# Substitutions in an antibody against holo-[acyl-carrier-protein] synthase

The target was holo-[acyl-carrier-protein] synthase from Orientia tsutsugamushi: MIYGIGTDIIHIPRIEQLINKYSTKFINRILGKNEITIYQSLSIKQQTNFVAKRFAGKESVAKAIGTGITSSLLLRDIEILNNNLGKPIVYIPNAAKILLNNIKLTEYKIDISLSDDYPLAIAFTVISASI

The starting antibody Fv had heavy (HC) and light (LC) chains, each numbered sequentially: VH: EVQLVESGGGLVQPGGSLRLSCAASGFTISEAAMNWVRQAPGKGLEWVGQITSKDEGGTTHYAESVKGRFTISRDDSKNSLYLQMNSLKTEDTAVYYCARDSYPYGSGILYWGQGTTVTVSS VL: DIVMTQTPLSLSVTPGQPASISCKSSQSLEQLSGTYALNWVLQKPGQSPQRLIYEGSLRSSGVPDRFSGSGSGTDFTLKISRVEAEDVGVYYCMQNIKGRTFGQGTKLEIK

Structure prediction before any mutation:
């Protein structure tokens, strides 16, 4: 049973402009601790695409949850990390887990797909109840 | 509803072999990480091992006390989990539980079967 | 292997009174999400184990709000605000960050 879906499209040049203007300040608003480690290991070209995909991805996750990004669900609180097979895995903060638990969604899967083809990055998220 | 039903327990001599089964219903067994947990008479719970979900690679992991002697497997066509126990020792005497992890990942174990009893004695 | 240490191992409580159980791990249980890989499990007499608390503090579906989990890092606590007769059994903490390890168990009895 599908609980929610979310999608988001972002213009990579806008991300480039924000990175150029705000540097570390912008990156710290978007990326979580473990994602920053990955970001720092990438080439400059790869860095922009990584941030754009994570921005779109996290917006799509927040939409699938149903709240969007709020003061209690920040972009950096959502992390998207790859497993050993290269599949992106979504980690949400406790505040989001509590919200889902309060509406009786105690067991669920979050699946995400990320893609980019300059100048666009796109994400799609599905949250499924385990019924 | 999620249900787990273990079977195959019994009396076996030291050095013998036994295969436990766990029939799952209410979910597709390959989509979850599955565990075996045992409890010796009058003792606490002890994790035996797991097989991870298909999405996690379907890999197996074991407690040191059973490595090399026990093998966990899954049969998707029968929606069943198995524990092959070889070279059994008296300290393997326990109730064996089949247990399923919960989602999202990192939530630990949520569903438990009723258990099946294995007695290793001469 | 991660060692899980529970205290006390036995607890006798008058109905309606609070109870508290401590669990300490030999290593940090913090996982990538910033939550803790710790379950609290109850085994009532003659029954299979059942999960009460996951990720250190989140209640499983159907668990009464008199049960609460807290703690961080290596130190965790399960509290029962008002013990009822149905709460008797053995309580285990379990880590799930590297394999699984259970504490020794805490037997709760009614006075």
């Amino acid at each position: 049973m599908i609980y929610g879906i979310g999608t988001d499209i972002i213009h990579i040049p806008r991300i480039e402009q924000l990175i150029n203007k705000y540097s570390t300040k912008f990156i710290n608003r978007i990326l979580g601790k473990n994602e920053i480690t990955i970001y720092q290991s990438l080439s400059i070209k790869q860095q922009t695409n990584f941030v754009a995909k994570r921005f779109a991805g996290k917006e799509s996750v927040a939409k699938a949850i149903g709240t969007g990004i709020t003061s209690s669900l920040l972009l950096r609180d959502i992390e998207i990390l790859n497993n050993n097979l290269g599949k992106p895995i979504v980690y949400i903060p406790n505040a989001a887990k509590i919200l889902l638990n309060n509406i009786k969604l105690t067991e669920y899967k979050i699946d995400i797909s990320l893609s980019d083809d300059y100048p666009l990055a796109i994400a799609f998220t599905v949250i499924s109840a385990s019924i | 509803e999620v249900q787990l039903v273990e079977s195959g327990g019994g009396l076996v001599q030291p050095g013998g072999s036994l295969r436990l089964s766990c029939a799952a219903s209410g979910f597709t067994i390959s989509e979850a990480a599955m565990n075996w947990v045992r409890q010796a008479p009058g003792k606490g719970l002890e994790w035996v091992g797991q097989i991870t979900s298909k999405d996690e690679g379907g890999t197996t992991h074991y407690a040191e006390s059973v490595k090399g002697r026990f093998t966990i497997s899954r049969d998707d066509s029968k929606n069943s989990l198995y524990l092959q126990m070889n070279s059994l020792k008296t300290e393997d005497t326990a109730v064996y539980y089949c247990a399923r992890d919960s989602y999202p990942y990192g939530s630990g174990i949520l569903y438990w079967g009723q258990g099946t009893t294995v007695t290793v004695s001469s | 292997d991660i060692v899980m240490t529970q205290t006390p191992l036995s607890l006798s409580v008058t109905p309606g009174q609070p109870a508290s159980i401590s669990c300490k791990s030999s290593q940090s249980l913090e996982q990538l999400s910033g939550t803790y890989a710790l379950n609290w499990v109850l085994q009532k007499p003659g029954q299979s184990p059942q999960r009460l608390i996951y990720e250190g503090s989140l209640r499983s579906s159907g668990v009464p709000d008199r049960f609460s989990g807290s703690g961080s890092g290596t130190d965790f606590t399960l509290k029962i605000s008002r013990v009822e007769a149905e709460d008797v059994g053995v309580y285990y903490c379990m880590q799930n960050i590297k394999g699984r390890t259970f504490g020794q168990g805490t037997k709760l009895e009614i006075k």

Every structure and effect on binding described here was predicted computationally rather than measured.

1. The first candidate carried HC S102→H in CDR-H3, where serine grazed target E107. With this substitution, the binder formed a predicted interaction far weaker than that of the starting design. No reliable binding pose emerged, perhaps because the loop had no room for a histidine ring. Serine stayed.

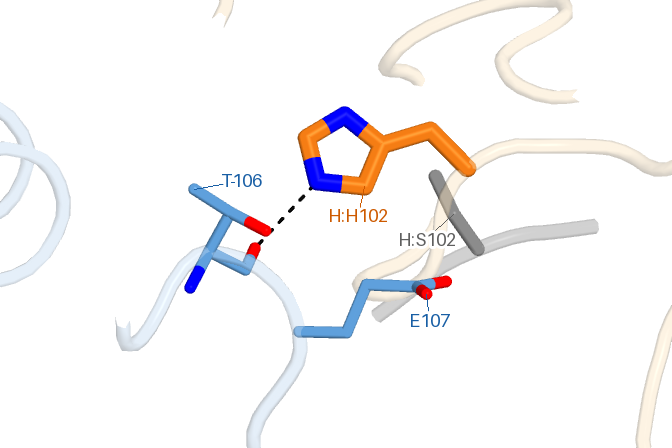
HC S102→H near target T106 and E107, with the old side chain gray, the new one orange and target residues blue. Each close-up shows one of several predicted models, with close polar atoms joined by dashes; a bond that most other predictions lack is treated as absent in the text.

2. LC L32→P + T35→K changed CDR-L1, where leucine brushed target N34, E79, L81 and Y91, and threonine rested against target N94. Put simply, the pair was predicted to make the binder stick far less tightly. The antibody could not be placed with confidence. Proline may have distorted the loop, or lysine may have been repelled by target K97. Neither was kept.

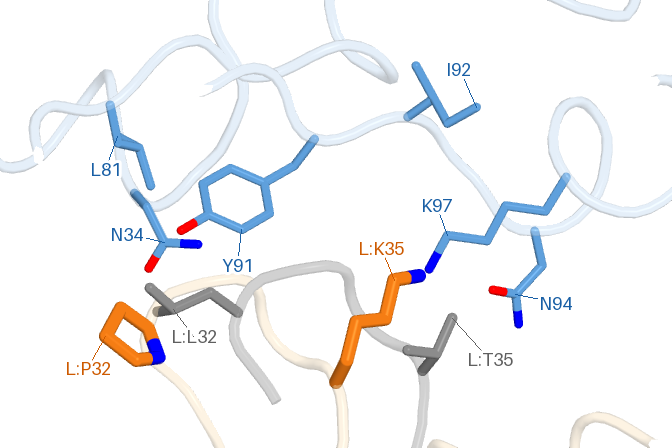
LC L32→P + T35→K near target N34, L81, Y91, N94 and K97.

3. HC D55→Q replaced a CDR-H2 aspartate that formed a salt bridge with target K87. The substitution was expected to leave affinity essentially intact. Glutamine only skimmed that lysine, but new contacts elsewhere, including a backbone hydrogen bond from LC L32 to target N34, may have compensated. Aspartate was retained.

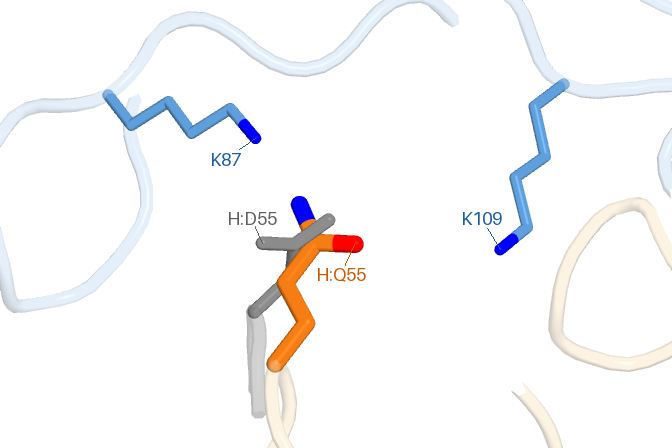
HC D55→Q beside target K87 and K109.

4. HC Y103→L + P104→Q altered CDR-H3. Tyrosine lay against target E107 and K109, its backbone hydrogen-bonded to the former, while proline touched target Y108. Computationally, this candidate bound far more favorably than the starting design and became the best design so far. Leucine preserved tyrosine's contacts, and glutamine added a hydrogen bond to the backbone of target Y108. Elsewhere, HC D55 gained a backbone hydrogen bond to target N83, and HC Y105 met target I89. A less bulky, more flexible loop may have settled better, though neither substitution was tested alone.

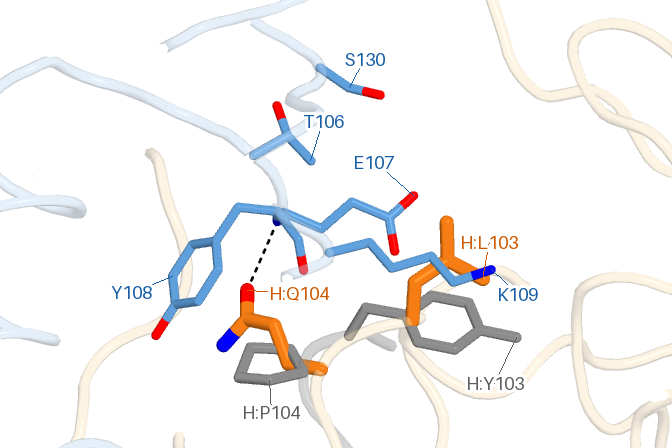
HC Y103→L + P104→Q beside target E107, Y108 and K109.

5. HC Q104→Y replaced the new glutamine, which leaned on target Y108 and hydrogen-bonded to its backbone. The predicted hold on the target was neither tighter nor looser. Tyrosine bonded to the backbone of target I92 instead and touched target I92, K97, Y108 and I110. Losses elsewhere, including the hydrogen bond from LC Y54 to target N101, may have offset the ring's broader reach. Glutamine stayed.

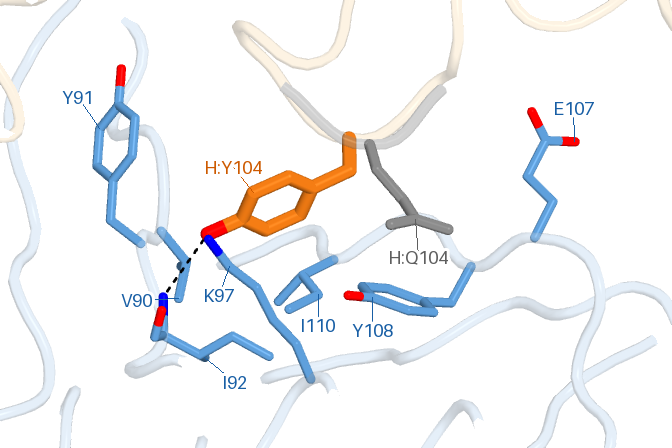
HC Q104→Y among target I92, K97, Y108 and I110.

6. HC Q104→S + LC T35→S shortened both the glutamine bonded to target Y108 and a threonine now only lightly touching target N94 and K97. Carrying both, the binder formed a modelled interaction that roughly matched that of the best design so far. HC S104 kept glutamine's contacts and added a backbone-to-backbone hydrogen bond with target Y108, while LC S35 remained peripheral. Largely preserved contacts probably explained the tie, and the pair was set aside.

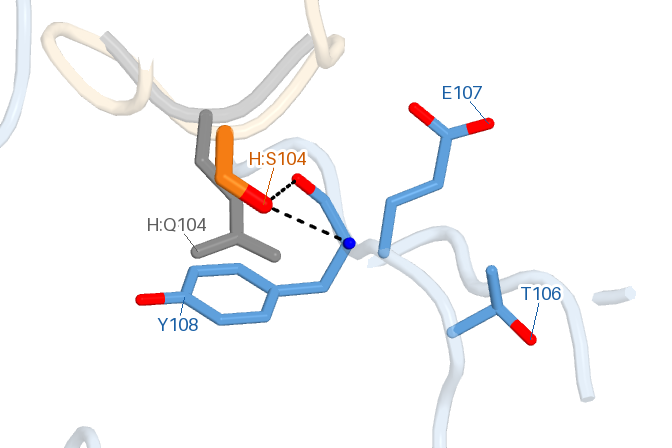
HC Q104→S beside target T106, E107 and Y108.

7. HC Y105→W + Y111→K replaced CDR-H3 tyrosines, the first resting on target I89 and the second grazing target T106 and E107. Put simply, the binder was predicted to stick less tightly. Tryptophan reached target Y91 as well as I89, but lysine made no salt bridge with target E107, and LC L58 lost its packing against target K97 and I98. Either substitution could have disturbed the wider fit, and both were dropped.

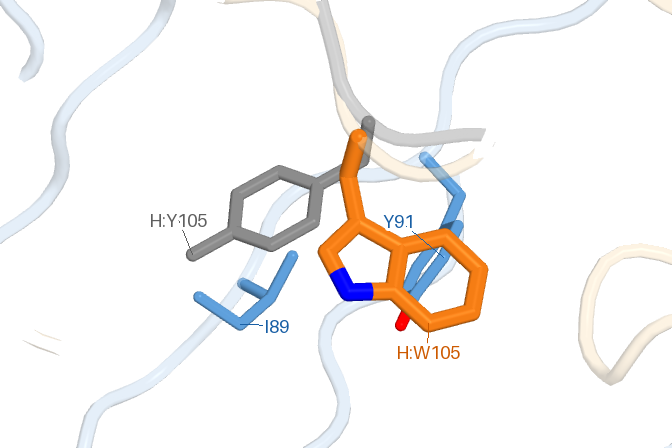
HC Y105→W beside target I89 and Y91.

8. HC Y111→G removed the side chain at the fringe of target T106 and E107. This substitution was expected to lower affinity. Glycine made no lasting contact, HC L110 came away from target E107, and HC Q104 lost its hydrogen bond to the backbone of target Y108. The tyrosine, which stayed, probably supported the loop's shape despite touching so little of the target.

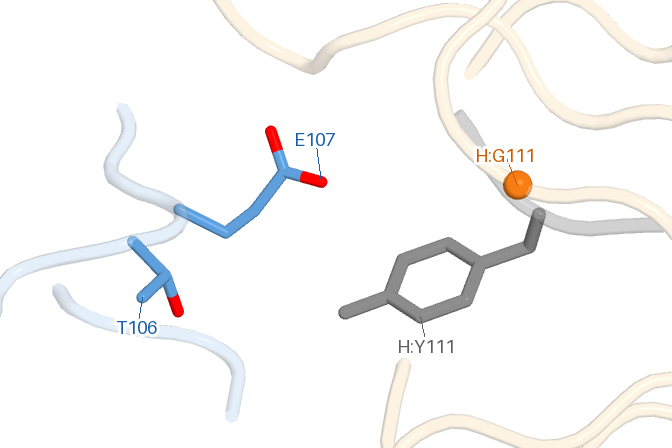
HC Y111→G near target T106 and E107.

9. HC Q104→S came alone this time, again replacing the glutamine against target Y108. Computationally, the candidate bound slightly more favorably than the best design so far and took its place. Serine again added backbone-to-backbone bonding with target Y108, while LC L32 settled against target Y91 and LC T35 against target N94. The smaller side chain may have helped CDR-L1 seat itself, a modest benefit that LC T35→S perhaps masked in candidate 6.

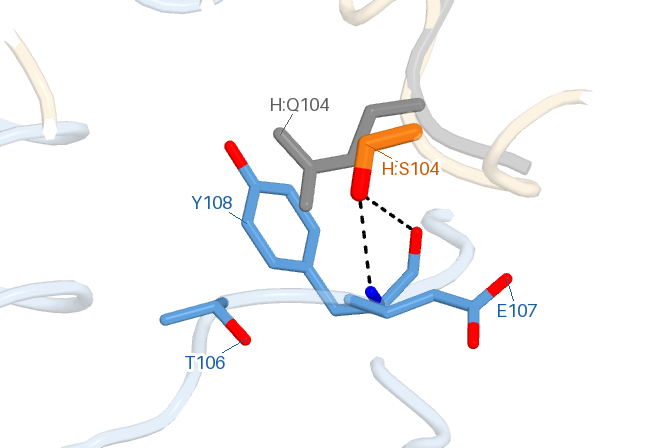
HC Q104→S with target T106, E107 and Y108.

10. Next came HC D55→T + LC S33→W. The aspartate formed salt bridges with target K87 and K109 and a backbone hydrogen bond to target N83, although it sat near the like-charged target D111. The CDR-L1 serine hydrogen-bonded to target K97. The predicted effect was a far looser hold. Threonine made no stable contact, tryptophan lay against target Y91, and the pose shifted. Lost charge pairing, added bulk or both could have been responsible, and neither substitution was kept.

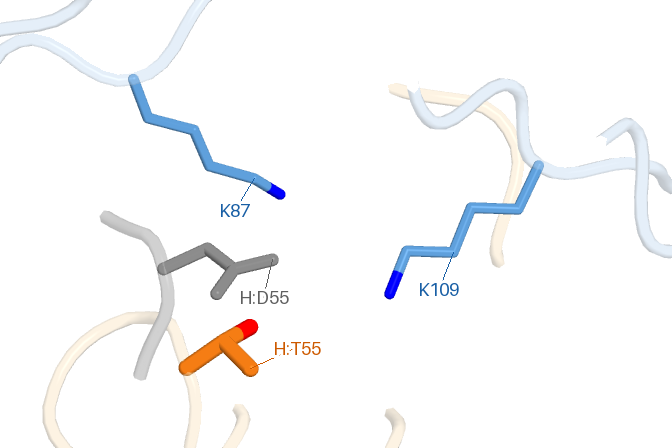
HC D55→T near target K87 and K109.

11. LC L32→I swapped the CDR-L1 leucine on target Y91 for its isomer. Carrying it, the binder formed a computed interaction stronger than that of the best design so far, and the substitution was carried forward. Isoleucine touched both target L81 and Y91, while LC T35 gained contact with target K97. Branching closer to the backbone probably suited this hydrophobic patch.

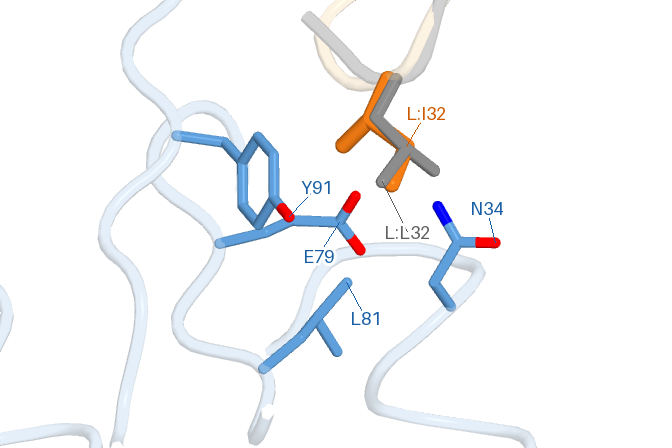
LC L32→I among target N34, E79, L81 and Y91.

12. HC S102→K + LC S61→L enlarged serines in CDR-H3 and CDR-L2 that brushed target E107 and T106, respectively. Put simply, the pair was predicted to make the binder stick far less tightly. No dependable pose remained, and both were discarded. Crowding at HC 102 would fit candidate 1 too, but the leucine's role could not be separated.

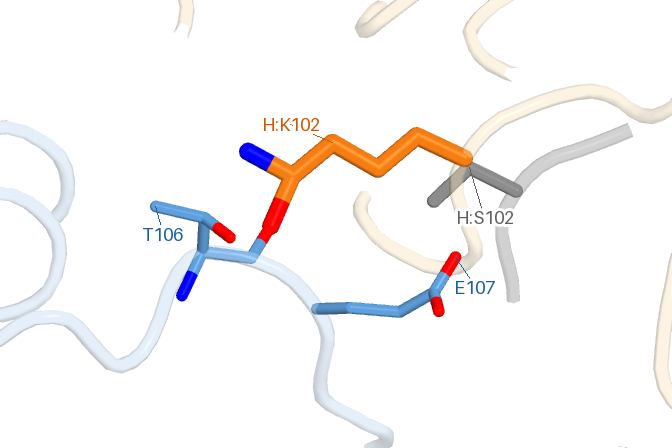
HC S102→K near target T106 and E107.

13. HC S104→Q restored glutamine where serine touched target Y108 and hydrogen-bonded to its backbone. The reversal was expected to lower affinity slightly. Glutamine kept those interactions and also touched target E107, so local contacts did not explain the dip. The cost may have arisen elsewhere, as HC D55 lost its salt bridge to target K87 and LC T35 its packing against target N94 and K97. Serine stayed.

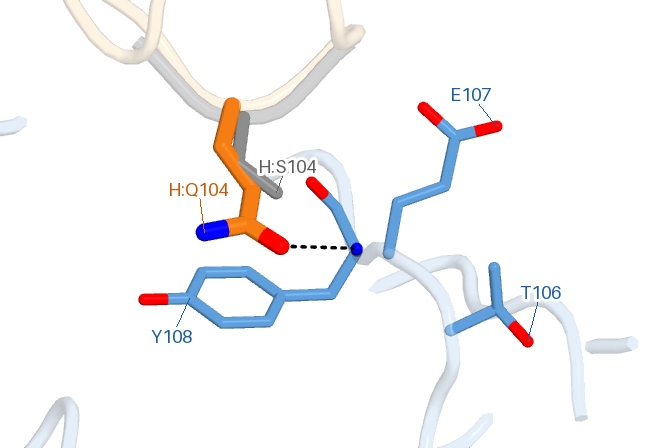
HC S104→Q beside target T106, E107 and Y108.

14. LC S61→Y put an aromatic ring where serine skimmed target T106. Computationally, this candidate bound comparably to the best design so far. Tyrosine lay against target K104, but other contacts lapsed, including LC Y54 with target T106 and LC L58 with target I98. The exchange appeared to be even, and it was not adopted.

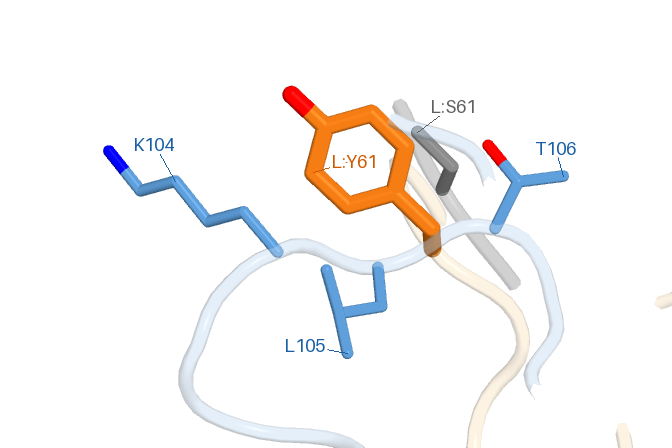
LC S61→Y near target K104, L105 and T106.

The best design overall was candidate 11, carrying HC Y103→L + HC P104→S + LC L32→I. Its interface was confidently modelled, and its predicted binding was far better than that of the start. Its sequence was: VH: EVQLVESGGGLVQPGGSLRLSCAASGFTISEAAMNWVRQAPGKGLEWVGQITSKDEGGTTHYAESVKGRFTISRDDSKNSLYLQMNSLKTEDTAVYYCARDSLSYGSGILYWGQGTTVTVSS VL: DIVMTQTPLSLSVTPGQPASISCKSSQSLEQISGTYALNWVLQKPGQSPQRLIYEGSLRSSGVPDRFSGSGSGTDFTLKISRVEAEDVGVYYCMQNIKGRTFGQGTKLEIK

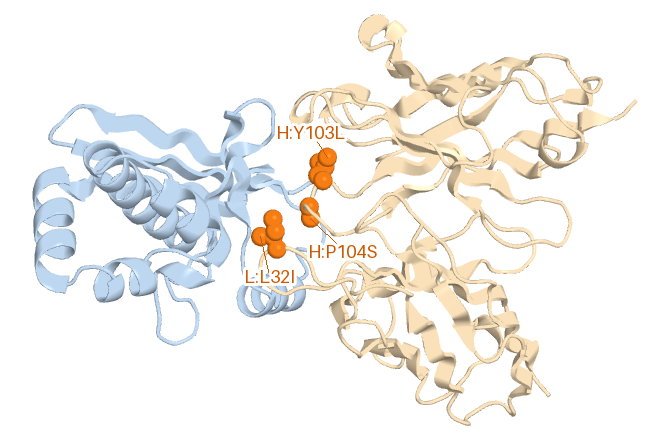
The final complex, with the target pale blue, the binder pale orange and the side chains from HC Y103→L + HC P104→S + LC L32→I as orange spheres.

Against this target, the predictions favored a CDR-H3 hydrogen-bonded along target E107 and Y108, with leucine at HC 103 paired with a polar residue at HC 104, narrowly best as serine. They also favored hydrophobic side chains, with LC I32 on target L81 and Y91, HC Y105 on target I89, and LC L58 on target K97 and I98. Complementary charges joined HC R100 to target E107, LC E55 to target K97, and HC D55 to target K87 and K109, although glutamine was tolerated at HC 55 early on.

The predictions argued for keeping HC 102 small and HC 111 a tyrosine. Proline at LC 32, lysine at LC 35, tryptophan at LC 33 and threonine at HC 55 deserved caution, though each was tried only in a pair. Tyrosine at HC 104 or LC 61 reached new parts of the target without any predicted gain.